# Tuning a nanobody against a RapZ C-terminal domain protein

The target is a RapZ C-terminal domain-containing protein from Bacteroidota, possibly just one domain of the full protein. The site spans helices, loops and a strand, mixing hydrophobic side chains with acidic and other polar ones.

Target sequence: MHSKDTIESKNNLVVRIFSFSYKKGIPSDESGNGGGYIFDCRSTHNPGRYEPYKQLTGLDQPVIDFLENDGEILIFLEHVFALADVHVSRYMERGFTSLMFSFGCTGGQHRSVYSAQHLAEHLHKKFGIAVILEHREQGIRQTFAAQY

Starting nanobody: EVQLVESGGGVVQPGGSLRLSCAASGFTVSEEIMYWYRQAAGIERELIASITEDGNTGYVDSVKGRFTISRDNSENTMYLQMNSLRAEDTGLYYCAKRNKQINYPTYSLRFGLYWGQGTLVTVSS

Here is the predicted structure of the unmutated complex.
């Protein structure tokens, strides 16, 4: 059985990705499916320890530059991407409709925002699937429409 | 049409002072997060100071206590007061502001930077 059947291989998978603060708690899975991952970004170097970055987010170029020059979060995300790719690929083959990834750090501001944004972009680019991305502490929501 | 024009650079002896200005147009300085960067020869631009919409400031350790970022909303201008200058402060100084534009149709939300052209500061004996 080919996973590339014409019309039936098209699927309705929506991946939901969150950045959050451990001070405010882990996002709930509204779908009720319970599948996916919660990643703790606190194992990586915290730009929020340094004054110029305290008021910025993981969407701001100075924080992005810090994280990418530091490199720890890039190593972390390399493994996250590997897990996510396998999971998304299998869910697309099986016709599942919901999958959730969450990234947390203490403030929900730098590392988790960077990680969530980059996973959303990666999965959408690689698989063409619908992604709903929410940066909870910033109140920012991005919808990546499925590419058919 | 966002423009940032730096001025006030020059040659100064160690221990001296300079005040840099960043005249802004096309936006209101009090509504944006703004930055000072510097670039020494052979080195990437480094962030040295920031000021938020609410007036909160931040400095890297190498300039803290010697440099002061400020703004004058009536002149739509940001400043960097540099005191106790050292030879290692020599470089091209840039002001910058957050760029909130999103490239459509890409899904690549970034708050990049608009840059000025820079003003040269030389600290030499």
């Amino acid at each position: 059985m080919h996973s590339k059947d014409t019309i039936e291989s098209k699927n309705n998978l929506v991946v939901r990705i969150f950045s959050f603060s451990y001070k405010k708690g882990i996002p709930s899975d509204e779908s009720g499916n319970g599948g996916g991952y919660i990643f703790d970004c606190r194992s990586t170097h915290n730009p929020g320890r340094y004054e110029p970055y305290k008021q910025l987010t993981g969407l701001d170029q100075p924080v992005i530059d810090f994280l990418e020059n530091d490199g720890e979060i890039l190593i972390f995300l390399e493994h996250v991407f590997a897990l996510a790719d396998v999971h998304v690929s299998r869910y697309m083959e099986r016709g599942f409709t919901s999958l959730m990834f969450s990234f947390g750090c203490t403030g929900g501001q730098h590392r988790s925002v960077y990680s969530a944004q980059h996973l959303a972009e990666h999965l959408h680019k690689k698989f063409g699937i619908a992604v709903i991305l929410e940066h909870r502490e910033q109140g920012i929501r991005q919808t990546f429409a499925a590419q058919y | 049409e966002v423009q940032l024009v730096e001025s006030g650079g020059g040659v100064v002896q160690p221990g001296g002072s300079l005040r840099l200005s960043c005249a802004a147009s096309g936006f209101t300085v009090s509504e944006e997060i703004m930055y000072w960067y510097r670039q020494a020869a052979g080195i990437e631009r480094e962030l040295i100071a920031s000021i938020t919409e609410d007036g909160n400031t931040g400095y890297v350790d190498s300039v803290k206590g010697r440099f002061t970022i400020s703004r004058d909303n009536s002149e739509n201008t940001m400043y960097l007061q540099m005191n106790s200058l050292r030879a290692e402060d020599t470089g091209l100084y840039y002001c910058a502001k957050r760029n909130k534009q999103i490239n459509y149709p890409t899904y690549s939300l970034r708050f990049g930077l608009y840059w000025g052209q820079g003003t040269l500061v030389t600290v030499s004996s």

Numbering runs sequentially along each chain, without an antibody scheme. All structures and outcomes here are computed predictions, plausible but untested by experiment.

The starting nanobody, our first lead, meets the site with some framework residues and all three binding loops, CDR1 to CDR3.

## 1. I33W and F111W

With I33W and F111W, predicted binding to the target falls sharply. In the current lead, Ile33 of CDR1 rests against target Leu56. Phe111 of CDR3 lies against target Leu59 and Asp60, while its backbone hydrogen-bonds to those of Leu59 and Gln61. The mutant has no reliable pose. Tryptophan may be too bulky, but neither mutation can be blamed separately.

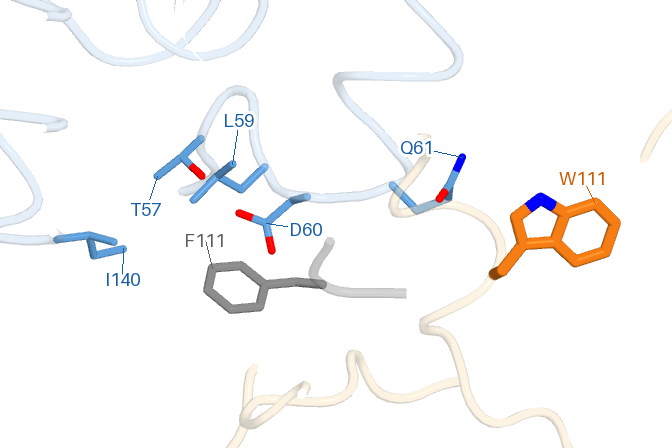
F111W overlaid on the earlier pose, with the old side chain gray, the new one orange, and target residues including Leu59, Asp60 and Gln61 blue. Only one of the repeated predictions is pictured each time, with dashes for its possible hydrogen bonds; the text counts only contacts that most of the models share.

## 2. F111M

Carrying F111M, the binder is predicted to interact far more weakly than the current lead. Methionine is still hydrophobic, yet the nanobody can no longer be placed with confidence. The surface at target Leu59 and Asp60 may need a flat, rigid ring that a flexible chain cannot imitate.

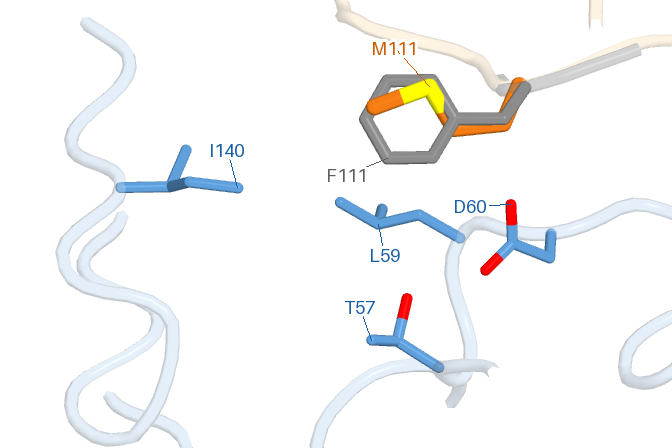
F111M beside target Thr57, Leu59, Asp60 and Ile140.

## 3. G58H

On this prediction, G58H would make binding much weaker. Gly58 of CDR2 only grazes target Glu51 and Pro52, and with histidine no convincing complex forms. There may be little room for a side chain, or the loop may need glycine's backbone freedom.

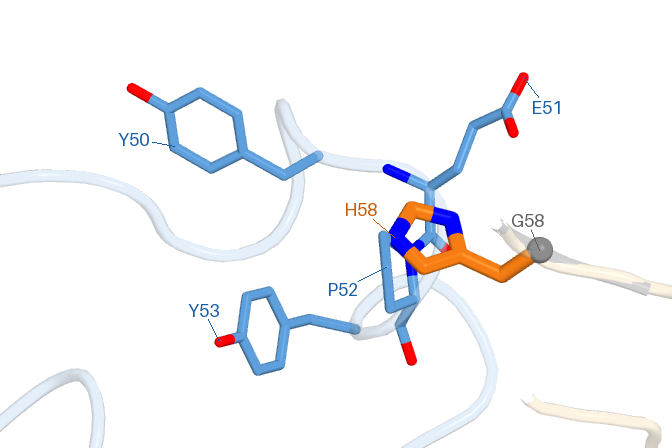
G58H overlaid on the earlier pose, near target Glu51, Pro52 and Tyr53.

## 4. Y35S

In the presence of Y35S, modelled binding appears greatly diminished. Tyr35 of CDR1 sits against target Leu56 and Pro62, both good partners for an aromatic ring. Serine is probably too short and polar to cover them, and the pose becomes uncertain.

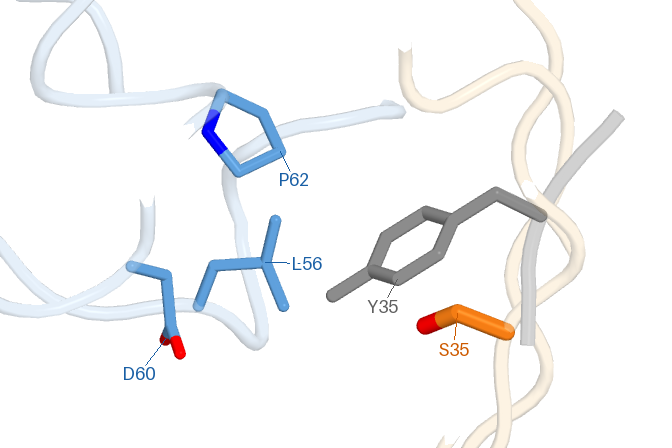
Y35S with target Leu56, Asp60 and Pro62.

## 5. I33L and R110Y

After I33L and R110Y, predicted binding is much reduced, with no dependable pose. Arg110 of CDR3 had formed a salt bridge with target Glu121 and a hydrogen bond to His118. Tyrosine removes that positive charge, while leucine reshapes the side chain facing target Leu56. Either could be responsible.

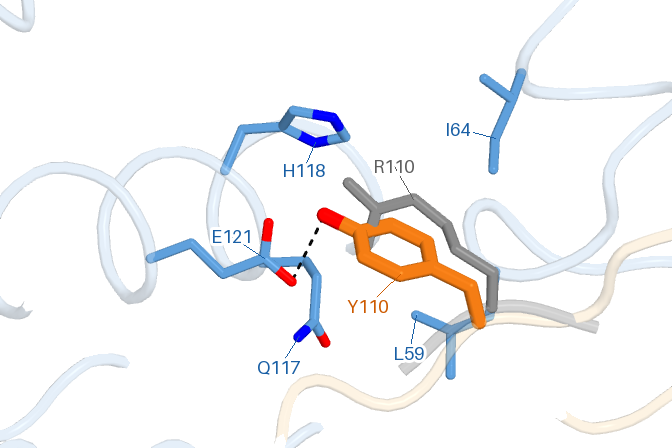
R110Y among target residues including Gln117, His118 and Glu121.

## 6. Y104P and Y107L

Carrying Y104P and Y107L, the binder forms a stronger predicted interaction than the current lead. In CDR3, position 104 has no lasting target contact before or after. Leu107 keeps the tyrosine's contact with target Phe144 but loses His124, and binder Leu113 now meets target Gln61. Proline may stiffen the loop helpfully, though the two effects cannot be separated. Both mutations carry forward.

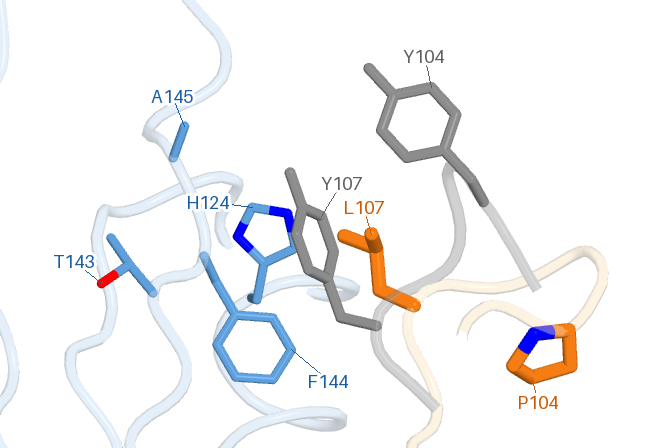
Y104P and Y107L, with target His124, Thr143, Phe144 and Ala145.

## 7. S108H and F111L

S108H and F111L together are predicted to make binding far weaker. Ser108 of CDR3 had only brushed target Glu121, whereas Phe111 lay against target Leu59 and Asp60. No clear pose remains. Losing the ring is a likely cause, given F111M, but histidine could also crowd the interface.

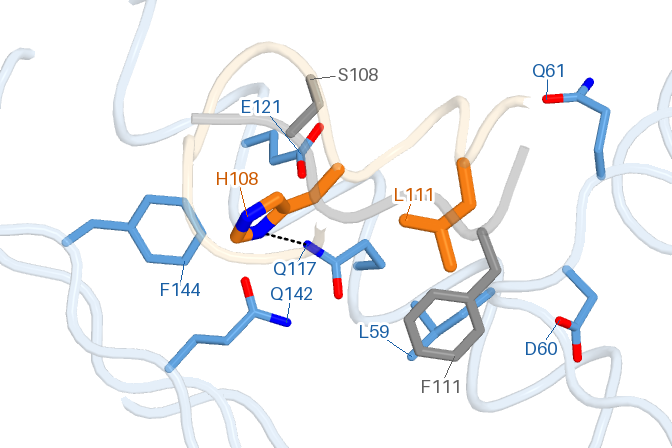
S108H and F111L, with target residues including Leu59, Asp60 and Glu121.

## 8. I102F

With I102F present, computed binding appears diminished. Ile102 of CDR3 makes no consistent target contact, and phenylalanine only skims target Gln142. Meanwhile, binder Arg110 settles against target Ile64 and loses its salt bridge to Glu121. The larger residue may shift the loop, trading a charge pair for less useful packing.

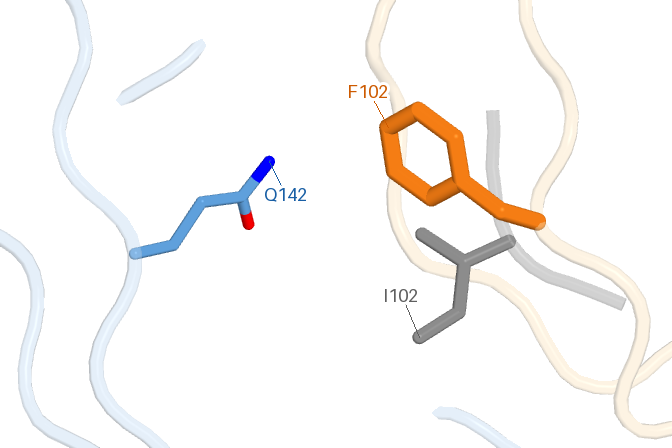
I102F near target Gln142.

## 9. S108K and F111T

After S108K and F111T, predicted binding drops steeply, and the nanobody has no trustworthy placement. Lysine could in principle pair with target Glu121, but small, polar threonine is unlikely to cover target Leu59 as phenylalanine does. Their individual effects are unresolved.

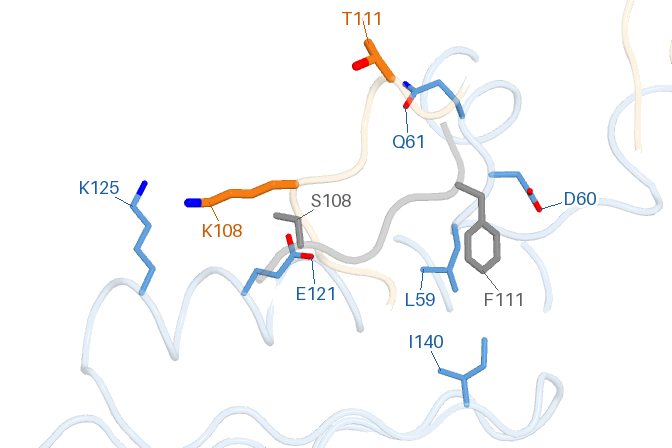
S108K and F111T overlaid on the earlier pose, with target residues including Leu59, Asp60, Glu121 and Lys125.

## 10. R110N

Carrying R110N, the binder is expected to hold the target far more weakly than the current lead does. No well-defined complex emerges. Asparagine is neutral and shorter than arginine, so it cannot form the salt bridge to target Glu121 and probably falls short of His118.

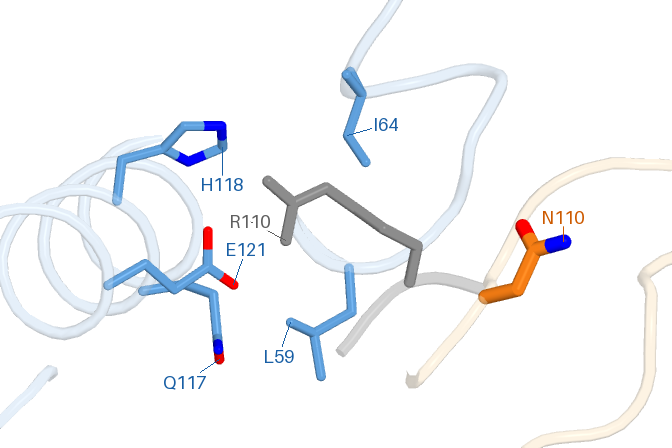
R110N overlaid on the earlier pose, near target Gln117, His118 and Glu121.

## 11. T52V

On this prediction, T52V would make binding stronger. This CDR2 position touches target Gln55 with either residue. Valine swaps a hydroxyl for a methyl while keeping the shape, which may suit the nonpolar stretch of the glutamine. Elsewhere, binder Ser50, Ser108 and Leu109 gain packing against target Pro52, Glu121 and Ile140, respectively. T52V joins the current lead.

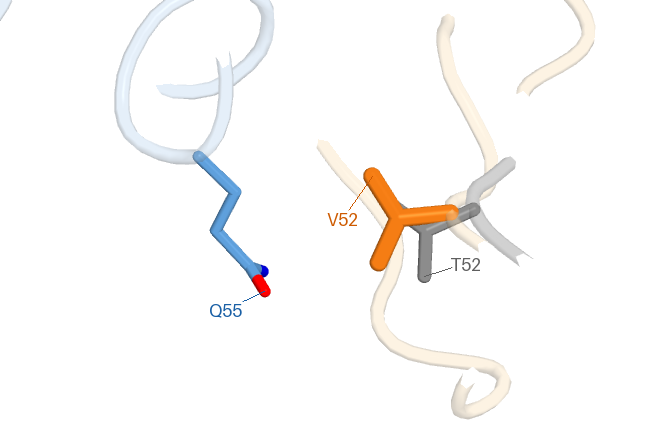
T52V beside target Gln55.

## 12. L107F and R110K

In the presence of L107F and R110K, modelled binding appears greatly diminished. Position 107 now only grazes target Gln142 and Phe144, whichever residue it holds. Lys110 gives up arginine's links to target His118 and Glu121, instead hydrogen-bonding to Gln61 and leaning on Ile64. This suggests that positive charge alone is insufficient, although L107F may contribute.

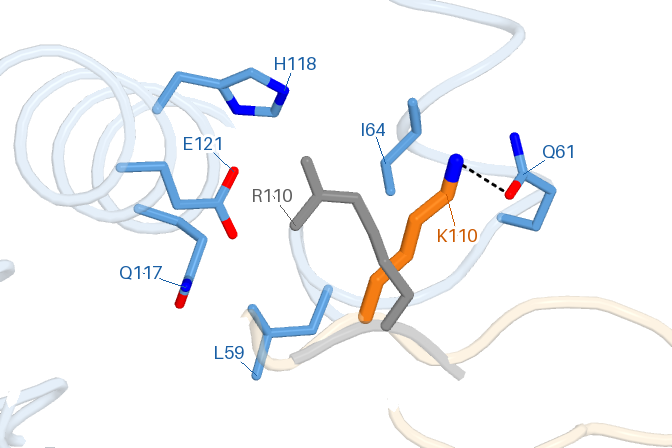
R110K with target residues including Gln61, Ile64, His118 and Glu121.

## 13. I33E

After I33E, predicted binding is sharply reduced. A hydrophobic contact with target Leu56 gives way to a negative charge near target Asp60, where repulsion is likely. Binder Ser50 and Ser108 also lose their packing against target Pro52 and Glu121.

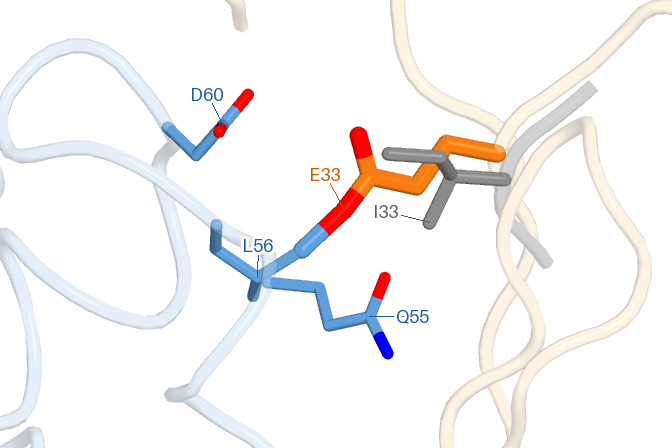
I33E near target Gln55, Leu56 and Asp60.

## 14. P105S

Carrying P105S, the binder forms a stronger computed interaction than the current lead. Neither residue at this CDR3 position keeps in touch with the target. However, binder Leu109 gains a backbone hydrogen bond with target Gln142, while binder Ser50 loses its packing against target Pro52. Removing proline's constraint may let the loop settle along the target's strand. P105S is kept.

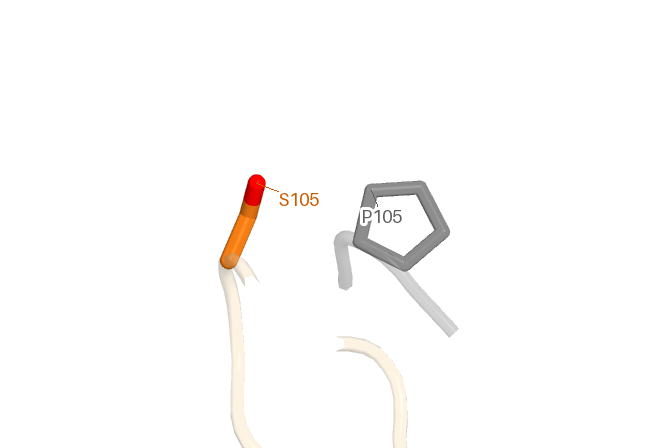
P105S with the old binder overlaid on the new pose and no target residue close enough to draw.

## 15. G58T and R98E

G58T and R98E are predicted to make binding much weaker, leaving no credible pose. Arg98 of CDR3 had formed a salt bridge with target Asp60, which glutamate would probably repel. Threonine adds bulk near target Glu51 and Pro52, where histidine fared badly. Both are plausible causes.

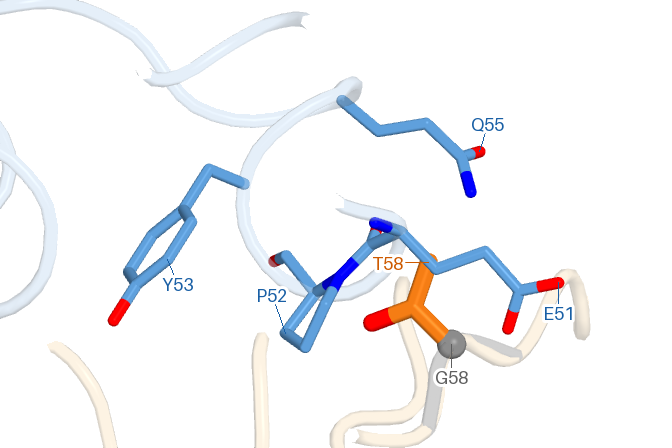
G58T overlaid on the earlier pose, with target Glu51, Pro52, Tyr53 and Gln55.

## 16. F111I

With F111I present, predicted binding appears greatly diminished. Isoleucine preserves the backbone hydrogen bonds to target Leu59 and Gln61, and still touches Leu59 and Asp60. Binder Asn56 loses target Gln55, and binder Ser108 loses its hydrogen bond and packing with target Glu121. Yet binder Pro104 and Thr106 gain backbone hydrogen bonds with target Gln142, and binder Ser50 again packs against target Pro52. These mixed changes do not explain so large a drop.

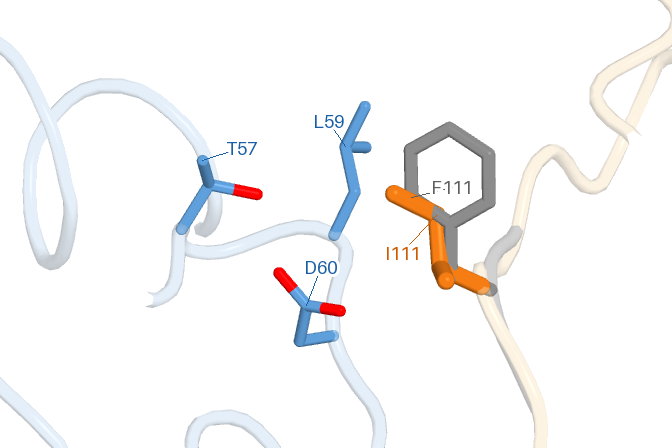
F111I beside target Thr57, Leu59 and Asp60.

## The resulting design

The best design carries T52V, Y104P, P105S and Y107L. It is predicted to bind far better than the start, with a confidently modelled interface.

Final sequence: EVQLVESGGGVVQPGGSLRLSCAASGFTVSEEIMYWYRQAAGIERELIASIVEDGNTGYVDSVKGRFTISRDNSENTMYLQMNSLRAEDTGLYYCAKRNKQINPSTLSLRFGLYWGQGTLVTVSS

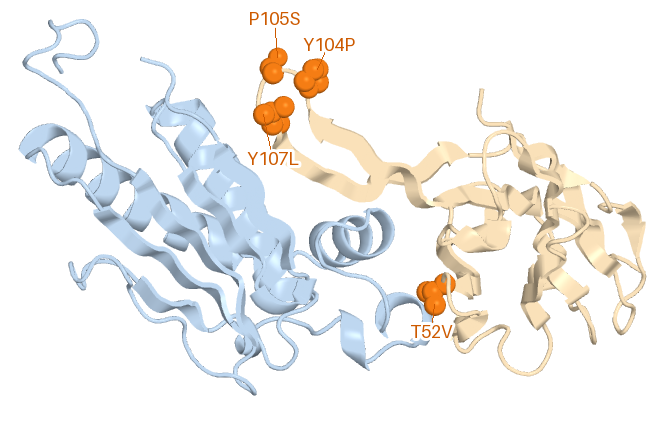
The final complex, with the target pale blue, the binder pale orange and the mutated side chains as orange spheres.

## What this target wants

The predictions favor hydrophobic cover for target Leu56, Leu59 and Pro62, supplied by binder Ile33, Tyr35, Leu109 and Phe111. Position 111 seems to need phenylalanine's shape, since even methionine and isoleucine fare badly. In CDR2, they favor valine at 52, against target Gln55, and glycine at 58.

Target Glu51 and Asp60 pair with positive side chains, binder Lys64 and Arg98. Arginine is also preferred at 110, although its salt bridge is not a steady feature of the final model, where binder Ser108 hydrogen-bonds to target Gln117 and Glu121. Nearby, Ser105 and the pair Pro104 and Leu107 are favored, perhaps for how they shape CDR3.

The predictions argue against acidic residues near target Asp60, added bulk at binder position 58, a small polar residue at 35, and replacing Arg110 or Phe111.